# Minibinder substitutions against a MarR family regulator

The binder covered a mostly helical surface on a DNA-binding transcriptional regulator of the MarR family from Oxalobacteraceae. One part of this surface was rich in leucine and isoleucine, while another set a tyrosine and a methionine among polar and charged side chains. The starting design was a 63-residue minibinder with three helices. All structures and binding outcomes here were computed predictions, and none was measured.

Target sequence: MRREQPSAAGLDTLMEQAHAVILDGLNQELQVLDITAAQYVIIVNLANARPESIAALCKLLAYDPGAMSRMVRRLERKGLVTRLRSPANSRAFTLELTAAGWSIYPKLIACITRVLEQVLVDFTQDETRKLKELLHKLLSKI

Starting binder: MSDMTDAERREALRELARRYLRILDRNDDNAEAFVGVLFALAALSDGGRSWREMFEADDEAEA

Predicted structure:
């Protein structure tokens, strides 16, 4: 039977708590950019994975299409994302970052870098390396 | 377009975690990818709740 306290009981609880801490730090960093954490996730994945449609973005980010459509429209209204017509198919379009979206992208990367540095401030290099190794081992089963 | 089933969401989250992990294998210092692994792992452990809540917070701000 479990003998641990609820806040430290299982790995699932610790993972939830780690997620909450990092998300809190990210939200604090993003306030000056007027970007939410969800918008951060969309922008960085558009930059890195280049999904061509809202459906592809939903699959990439494991999120429902209706809500994703609203979020994409909000990013369009902010001038950070746009839909471009495909040169090969005039009835299709792709999702792309605008010039403003590309301009904000390195600032978003700086935000997440500072958050991670703060979270790991008391870690040695060996401890960080070991954590990465253990994450690899954990994810090898999925 | 209909919402994802729980099984579909779980598979998409696994693929997201694998994608971030491949980025880390190529660039050990990629903070976005490291955090991405942690976020996807948390989402896998709670059936996607933490991931959905992050996106829903954005929706509530617009309502």
């Amino acid at each position: 039977m479990r003998r641990e306290q609820p806040s430290a009981a299982g790995l699932d609880t610790l993972m939830e708590q780690a997620h909450a801490v990092i998300l809190d730090g990210l939200n604090q960093e993003l306030q000056v950019l007027d970007i939410t954490a969800a918008q951060y996730v969309i922008i960085v994945n558009l930059a890195n994975a280049r999904p061509e449609s809202i459906a592809a973005l939903c699959k990439l980010l494991a999120y429902d299409p209706g809500a994703m459509s609203r979020m994409v429209r909000r990013l369009e209204r902010k001038g950070l994302v746009t839909r471009l017509r495909s040169p090969a198919n005039s009835r299709a379009f792709t999702l792309e970052l605008t010039a403003a979206g590309w301009s904000i992208y390195p600032k978003l990367i700086a935000c997440i870098t500072r958050v991670l540095e703060q979270v790991l401030v008391d870690f040695t290099q060996d401890e960080t390396r070991k954590l990465k190794e253990l994450l690899h081992k954990l994810l090898s089963k999925i | 377009m209909s919402d994802m089933t729980d099984a579909e969401r779980r598979e998409a989250l696994r693929e997201l975690a694998r994608r971030y992990l491949r980025i880390l294998d190529r660039n050990d210092d990629n903070a976005e990818a490291f955090v991405g692994v942690l976020f996807a792992l948390a989402a896998l452990s709670d059936g996607g709740r933490s991931w959905r809540e992050m996106f829903e917070a954005d929706d509530e701000a617009e309502a």

Each mutant was made from, and compared with, the current lead, which was initially the starting design. All substitutions were in the binder.

## Helices 1 and 2 and the N-terminus

In silico, the affinity of the L21D mutant was on par with the current lead. In helix 1, leucine had rested against target H136 and L139. Aspartate kept both contacts and hydrogen-bonded to H136, while binder D25 lost its bond to that histidine. One bond may simply have replaced another, and the substitution was not kept.

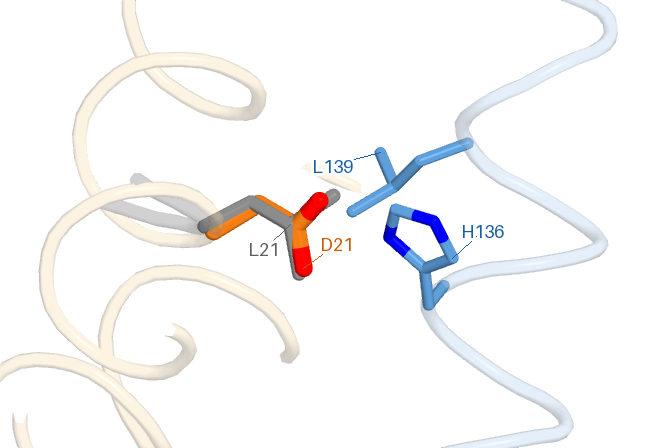
L21D beside target H136 and L139, with the old side chain gray, the new one orange and target residues blue. Dashes in these pictures mark polar contacts in a single prediction; the text counts only contacts that most of the models share.

The L21D/V35N mutant gave a large loss of predicted affinity. V35, in helix 2, had nestled among target I22, I112 and L116. The mutant could not be placed reliably on the target, so its contacts were unknown. Since L21D alone was neutral, the likely cause was a polar amide in a nonpolar site, perhaps compounded by the aspartate.

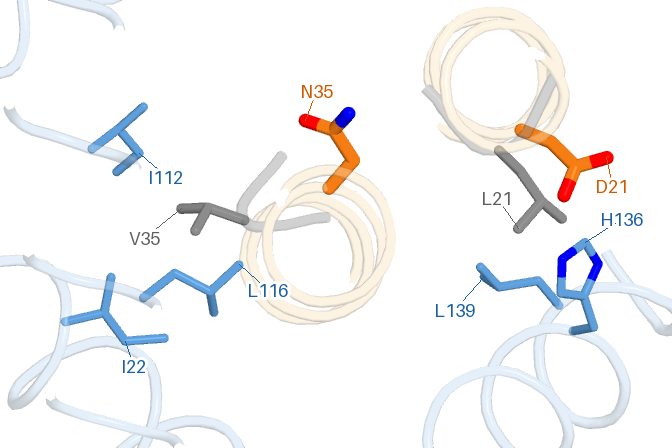
L21D/V35N laid onto the earlier design's pose, with target I22, I112, L116, H136 and L139.

M1P/V35N counted as a loser for predicted binding. Proline lost the N-terminal contact with target P65, and asparagine retained only target I112 of valine's partners. Binder A31 and F34 also lost contact with target L116 and L135, respectively, suggesting that helix 2 sat less snugly.

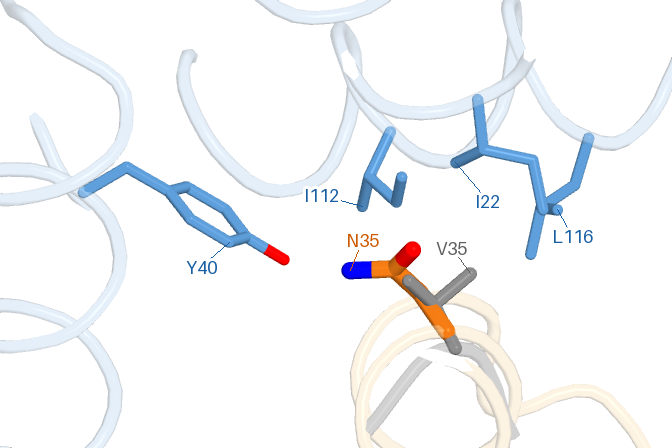
V35N among target I22, Y40, I112 and L116.

Against the target, M1P alone made for an essentially unchanged binder in the model. Proline lay against target P65 as methionine had, which pointed to V35N as the harmful half of the previous pair. The starting design remained the current lead.

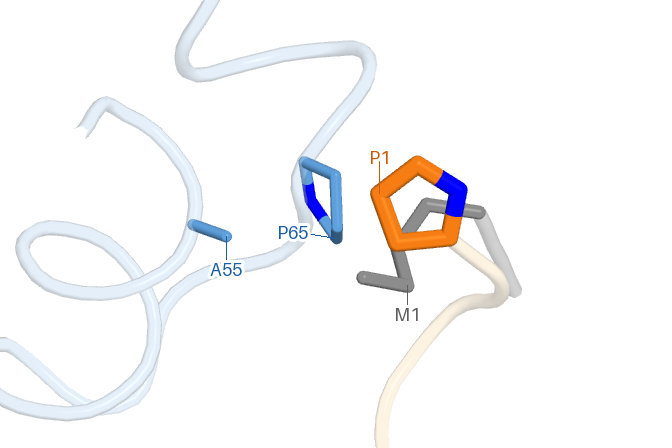
M1P near target A55 and P65.

## Helix 3 and the loops

With D3S/D28W/F55L on the binder, predicted binding went down. Serine removed a negative charge near target D64, while tryptophan still touched target K132 but could not keep aspartate's salt bridge. In helix 3, F55 had spanned target A38, I42, Y63 and M71. Leucine lost the first two and picked up target A67. The cost could not be assigned to any one substitution.

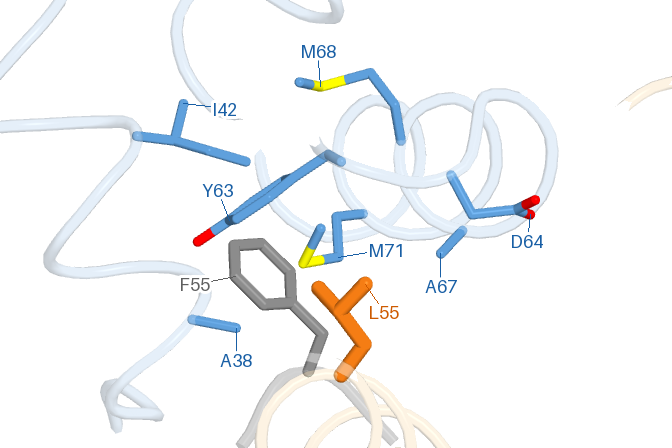
F55L with target A38, I42, Y63, A67 and M71.

For M1P/D58S, the predicted outcome was a gain of affinity, and it became the current lead. Proline only grazed target P65 and had been neutral alone, so D58S was probably responsible. Serine kept aspartate's hydrogen bond to target T36 and its contact with target M71, but gave up a hydrogen bond to target Q39 and a salt bridge to target R74. Binder E62 now bonded to Q39, though it also neared the acidic target D34. A small neutral residue may have eased crowding at this acidic end of helix 3.

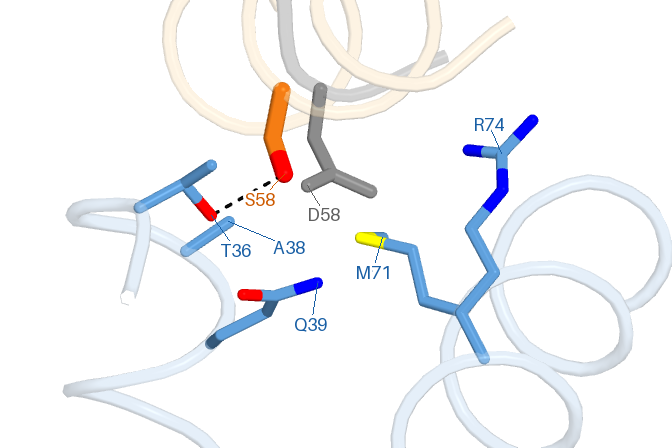
D58S with target T36, Q39, M71 and R74.

## The target-facing sides of the helices

In silico, the affinity of D29Y/E32V/S50P declined sharply relative to the current lead. Tyrosine found a new contact with target T128, but valine kept only target V44, losing I109. Proline scarcely reached target H19, where serine had rested, and binder R49 lost its salt bridge to target E16. Proline lacks a backbone NH and may have disturbed helix 3, although its effect was not isolated.

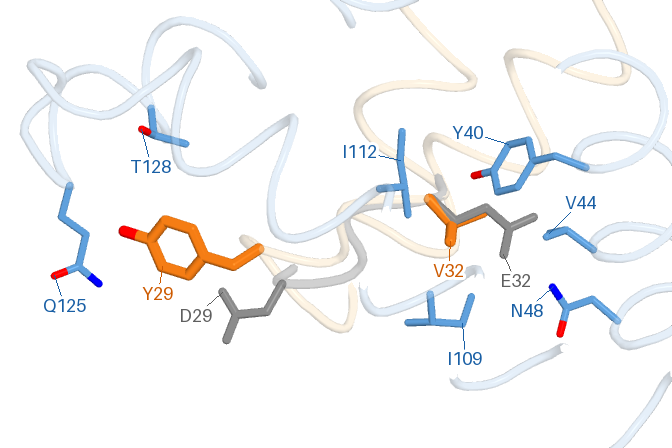
E32V and D29Y with target Y40, V44, I109 and T128.

The F34E/R52Y mutant led to a large predicted loss of affinity. F34 had lain against target L116, L131, K132 and L135. Glutamate formed a salt bridge with K132 but no longer reached L131 or L135. At binder position 52, tyrosine touched target Y63 as arginine had. The likelier cause was therefore the exchange of an aromatic ring for a charge among leucines, though neither substitution was tried alone.

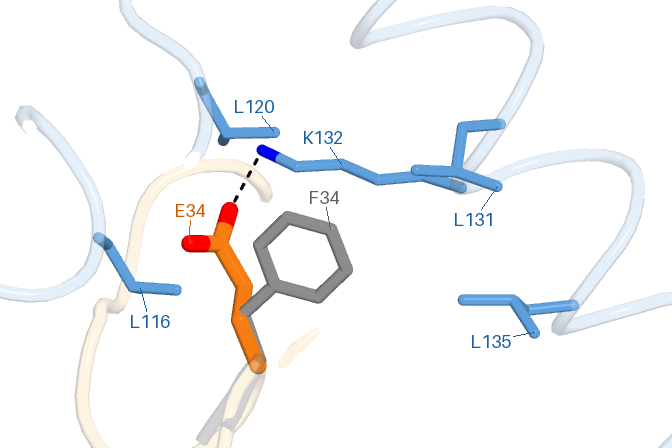
F34E with target L116, L120, L131, K132 and L135.

V35N by itself was a loser for modelled binding. Asparagine again held target I112 while losing I22 and L116, and binder A31 also parted from L116. Asparagine is close to valine in size, so the loss suggested that this site needed nonpolar surface and offered an amide little in return for shedding water.

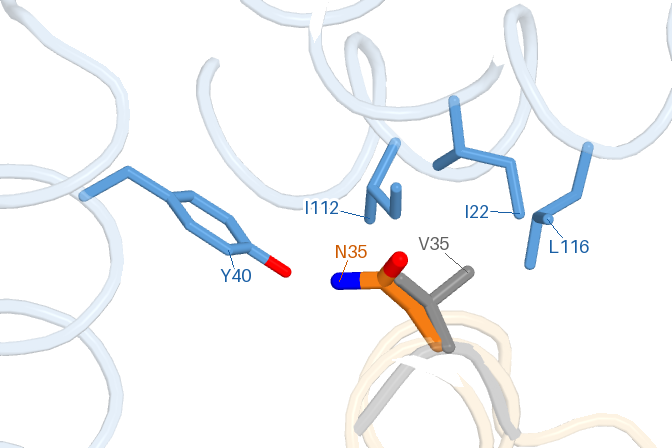
V35N beside target I22, Y40, I112 and L116.

Against the target, F55L made for a worse predicted binder. Leucine stayed in touch with target A38 and Y63 but lost I42 and M71. Hydrophobicity alone seemed insufficient here, probably because it took the broader phenyl ring to span the patch.

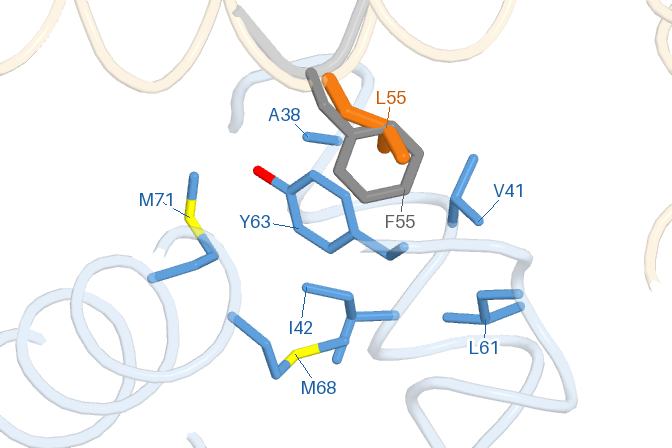
F55L among target A38, I42, Y63 and M71.

With L21D/E32D/E56D on the binder, computed binding went up, and all three substitutions were carried forward. D21 again took over the hydrogen bond to target H136 from binder D25. D32 traded glutamate's packing against target V44 and I109 for a hydrogen bond to target Y40, and D56 bonded to target Y63, which glutamate had only brushed. As L21D had been neutral earlier, the shorter acids may have helped by meeting the tyrosines at a better distance, but their contributions were not separated.

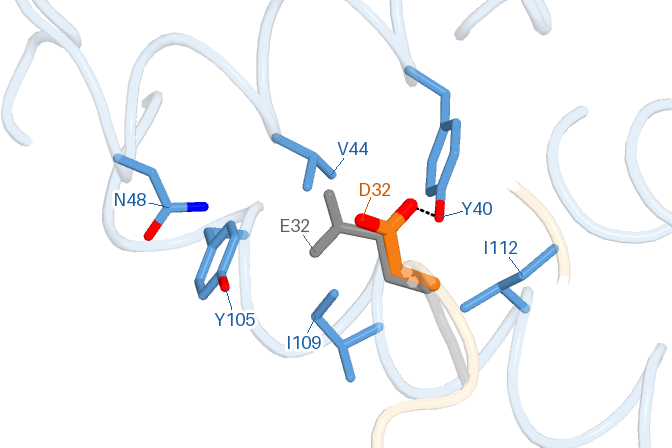
E32D with target Y40, V44, N48 and I109.

## The C-terminus and helix 1

For A63I, the prediction was no appreciable change in affinity, and it was not kept. The binder's last residue skimmed target R74 as either alanine or isoleucine, so the added bulk apparently found nothing to fill. Elsewhere, binder D28 regained its salt bridge to target K132, while binder E62 lost hydrogen bonds to target Q39 and R74.

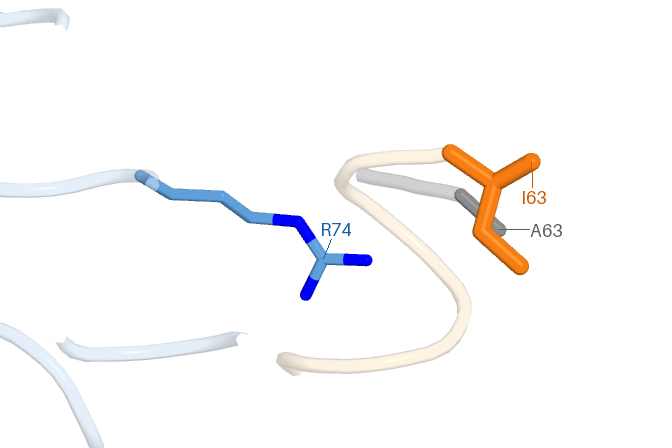
A63I beside target R74.

In silico, the affinity of L24F/D56E/E62D fell far below that of the current lead. Phenylalanine made only slight contact with target H136, where leucine had packed, and restoring glutamate at position 56 removed the hydrogen bond to target Y63. D62 kept most of glutamate's contacts, swapping a backbone hydrogen bond to target R74 for a salt bridge. Binder F34 also lost target L120 and K132, so several losses may have added up.

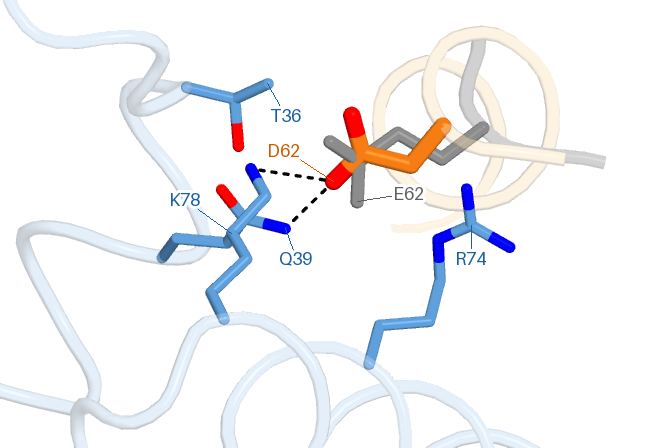
E62D with target T36, Q39, R74 and K78.

The R14K mutant came out at parity in predicted affinity and was not adopted. Arginine had no stable target contact in the current lead, and lysine only brushed target I142. The result fitted a charge-preserving swap at the margin of the interface.

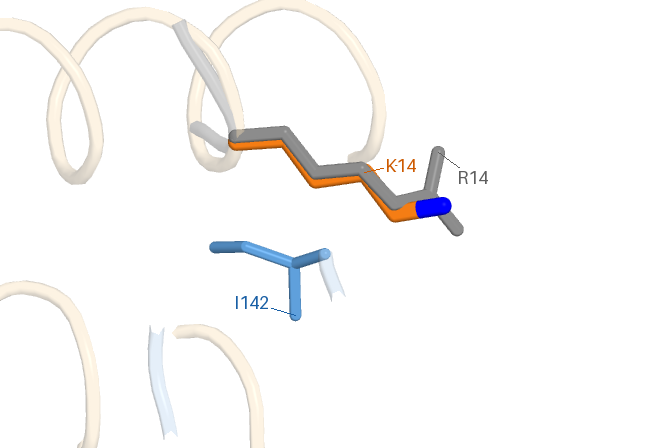
R14K near target I142.

D25R was a winner for predicted binding and became the current lead. The aspartate had been left with little hold on target H136, whereas arginine lay against it. The longer side chain probably added contact surface, and it may also have relieved repulsion from binder D21, one helical turn away.

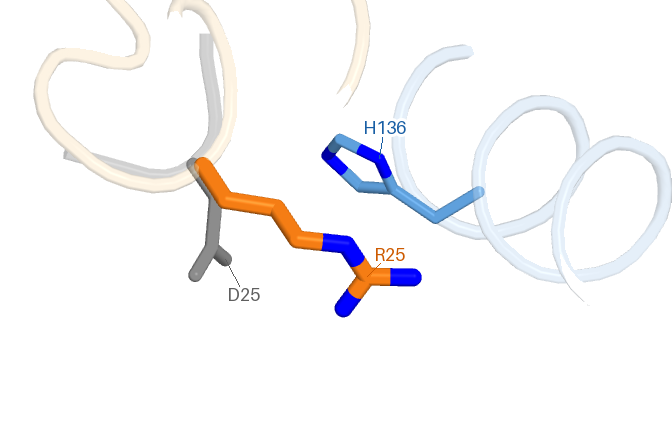
D25R beside target H136.

## Packing positions across the three helices

Against the target, R49N/S50L/F55L made for a weaker binder in the model. Asparagine lost arginine's salt bridge to target E16, while L50 touched target H19 as serine had. L55 contacted only target A67, in place of the ring's spread over target A38, V41, I42, Y63 and M71. This agreed with F55L alone, although the lost salt bridge may have contributed.

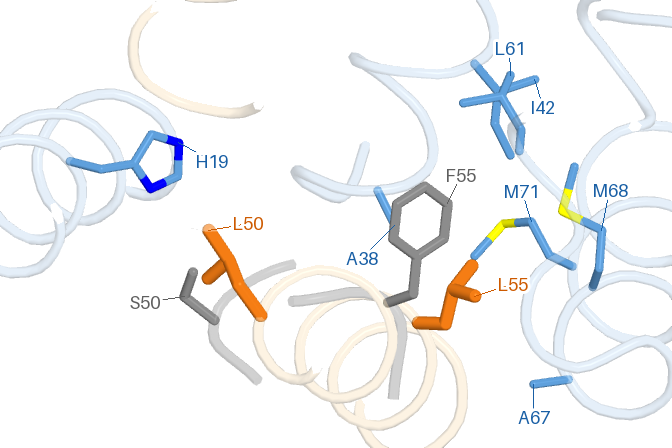
F55L and S50L with target H19, A38, I42, A67 and M71.

With A31P/F39L on the binder, predicted binding dropped. Both substitutions lay in helix 2. Proline kept alanine's contact with target I112 but not T113, and leucine kept phenylalanine's contacts with target H19 and I22 but not L23. Binder V35 also shifted from target I22 to L116.

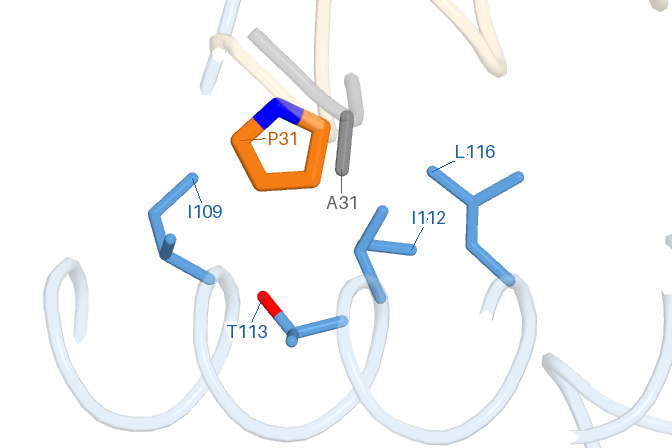
A31P in the double mutant, with target I109, I112, T113 and L116.

For A31P alone, the predicted outcome was essentially unchanged affinity, and the current lead stayed. Proline met target I112 and T113 just as alanine had, and was probably tolerated because it sat near the start of the helix. This implicated F39L in the previous loss, perhaps through leucine's shorter reach.

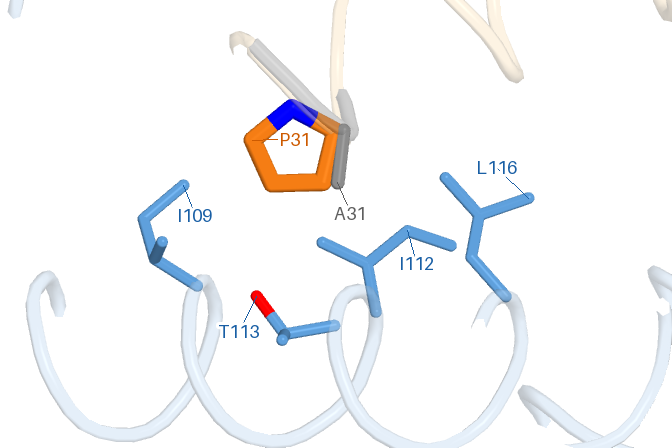
A31P alone, with target I109, I112, T113 and L116.

In silico, the affinity of A12Y/A17G roughly matched the current lead, and the pair was not kept. In helix 1, tyrosine retained alanine's contact with target A62 and added target K59, while position 17 barely met target L139 either way. Any benefit from the ring may have been offset by glycine's low helix propensity, or both changes may have mattered little.

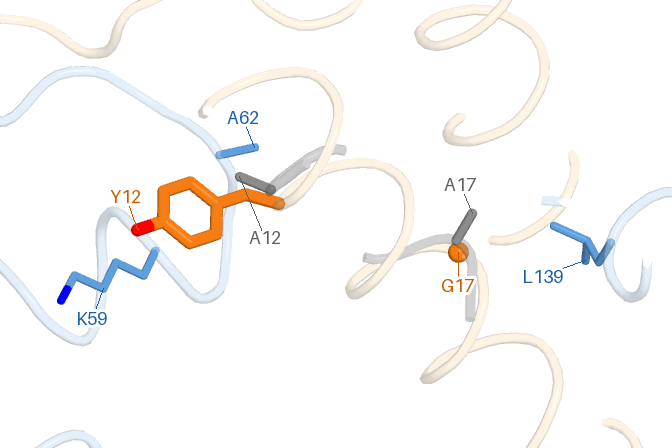
A12Y and A17G with target K59, A62 and L139.

## The whole interface

The best design carried M1P/L21D/D25R/E32D/E56D/D58S. Its predicted binding was far better than that of the starting design, and its interface was modelled with confidence.

Final binder: PSDMTDAERREALRELARRYDRILRRNDDNADAFVGVLFALAALSDGGRSWREMFDASDEAEA

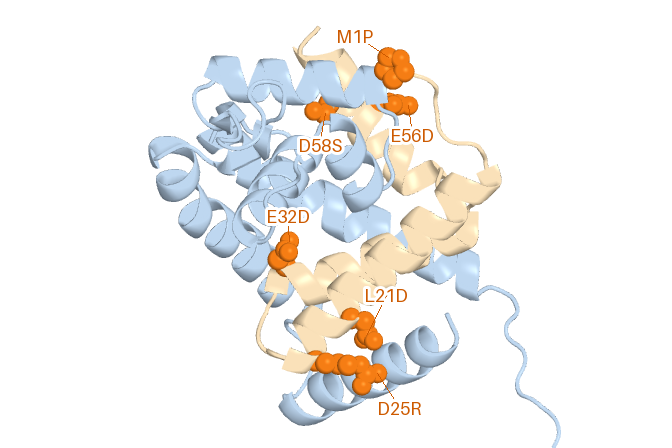
The final complex, with the target pale blue, the binder pale orange and side chains that differ from the start as orange spheres.

The predictions favored keeping a nonpolar center. This meant phenylalanine at binder position 34 among target L116, L120, L131 and L135, valine at 35 against target I22 and I112, phenylalanine at 39 reaching target L23, and phenylalanine at 55 across target I42, Y63 and M71. Single substitutions supported this for positions 35 and 55, while the case for 34 and 39 was inferred from double mutants.

Around that center, the predictions favored polar side chains of suitable length: serine at binder position 58 by target T36, arginine at 25 against target H136 and, as a group, aspartates at 21, 32 and 56 bonding to target H136, Y40 and Y63. Binder positions 1, 14, 31 and 63 tolerated the substitutions tried. The predictions argued against putting polar or charged groups into the leucine- and isoleucine-rich patch, and against shrinking the central aromatic rings to leucine.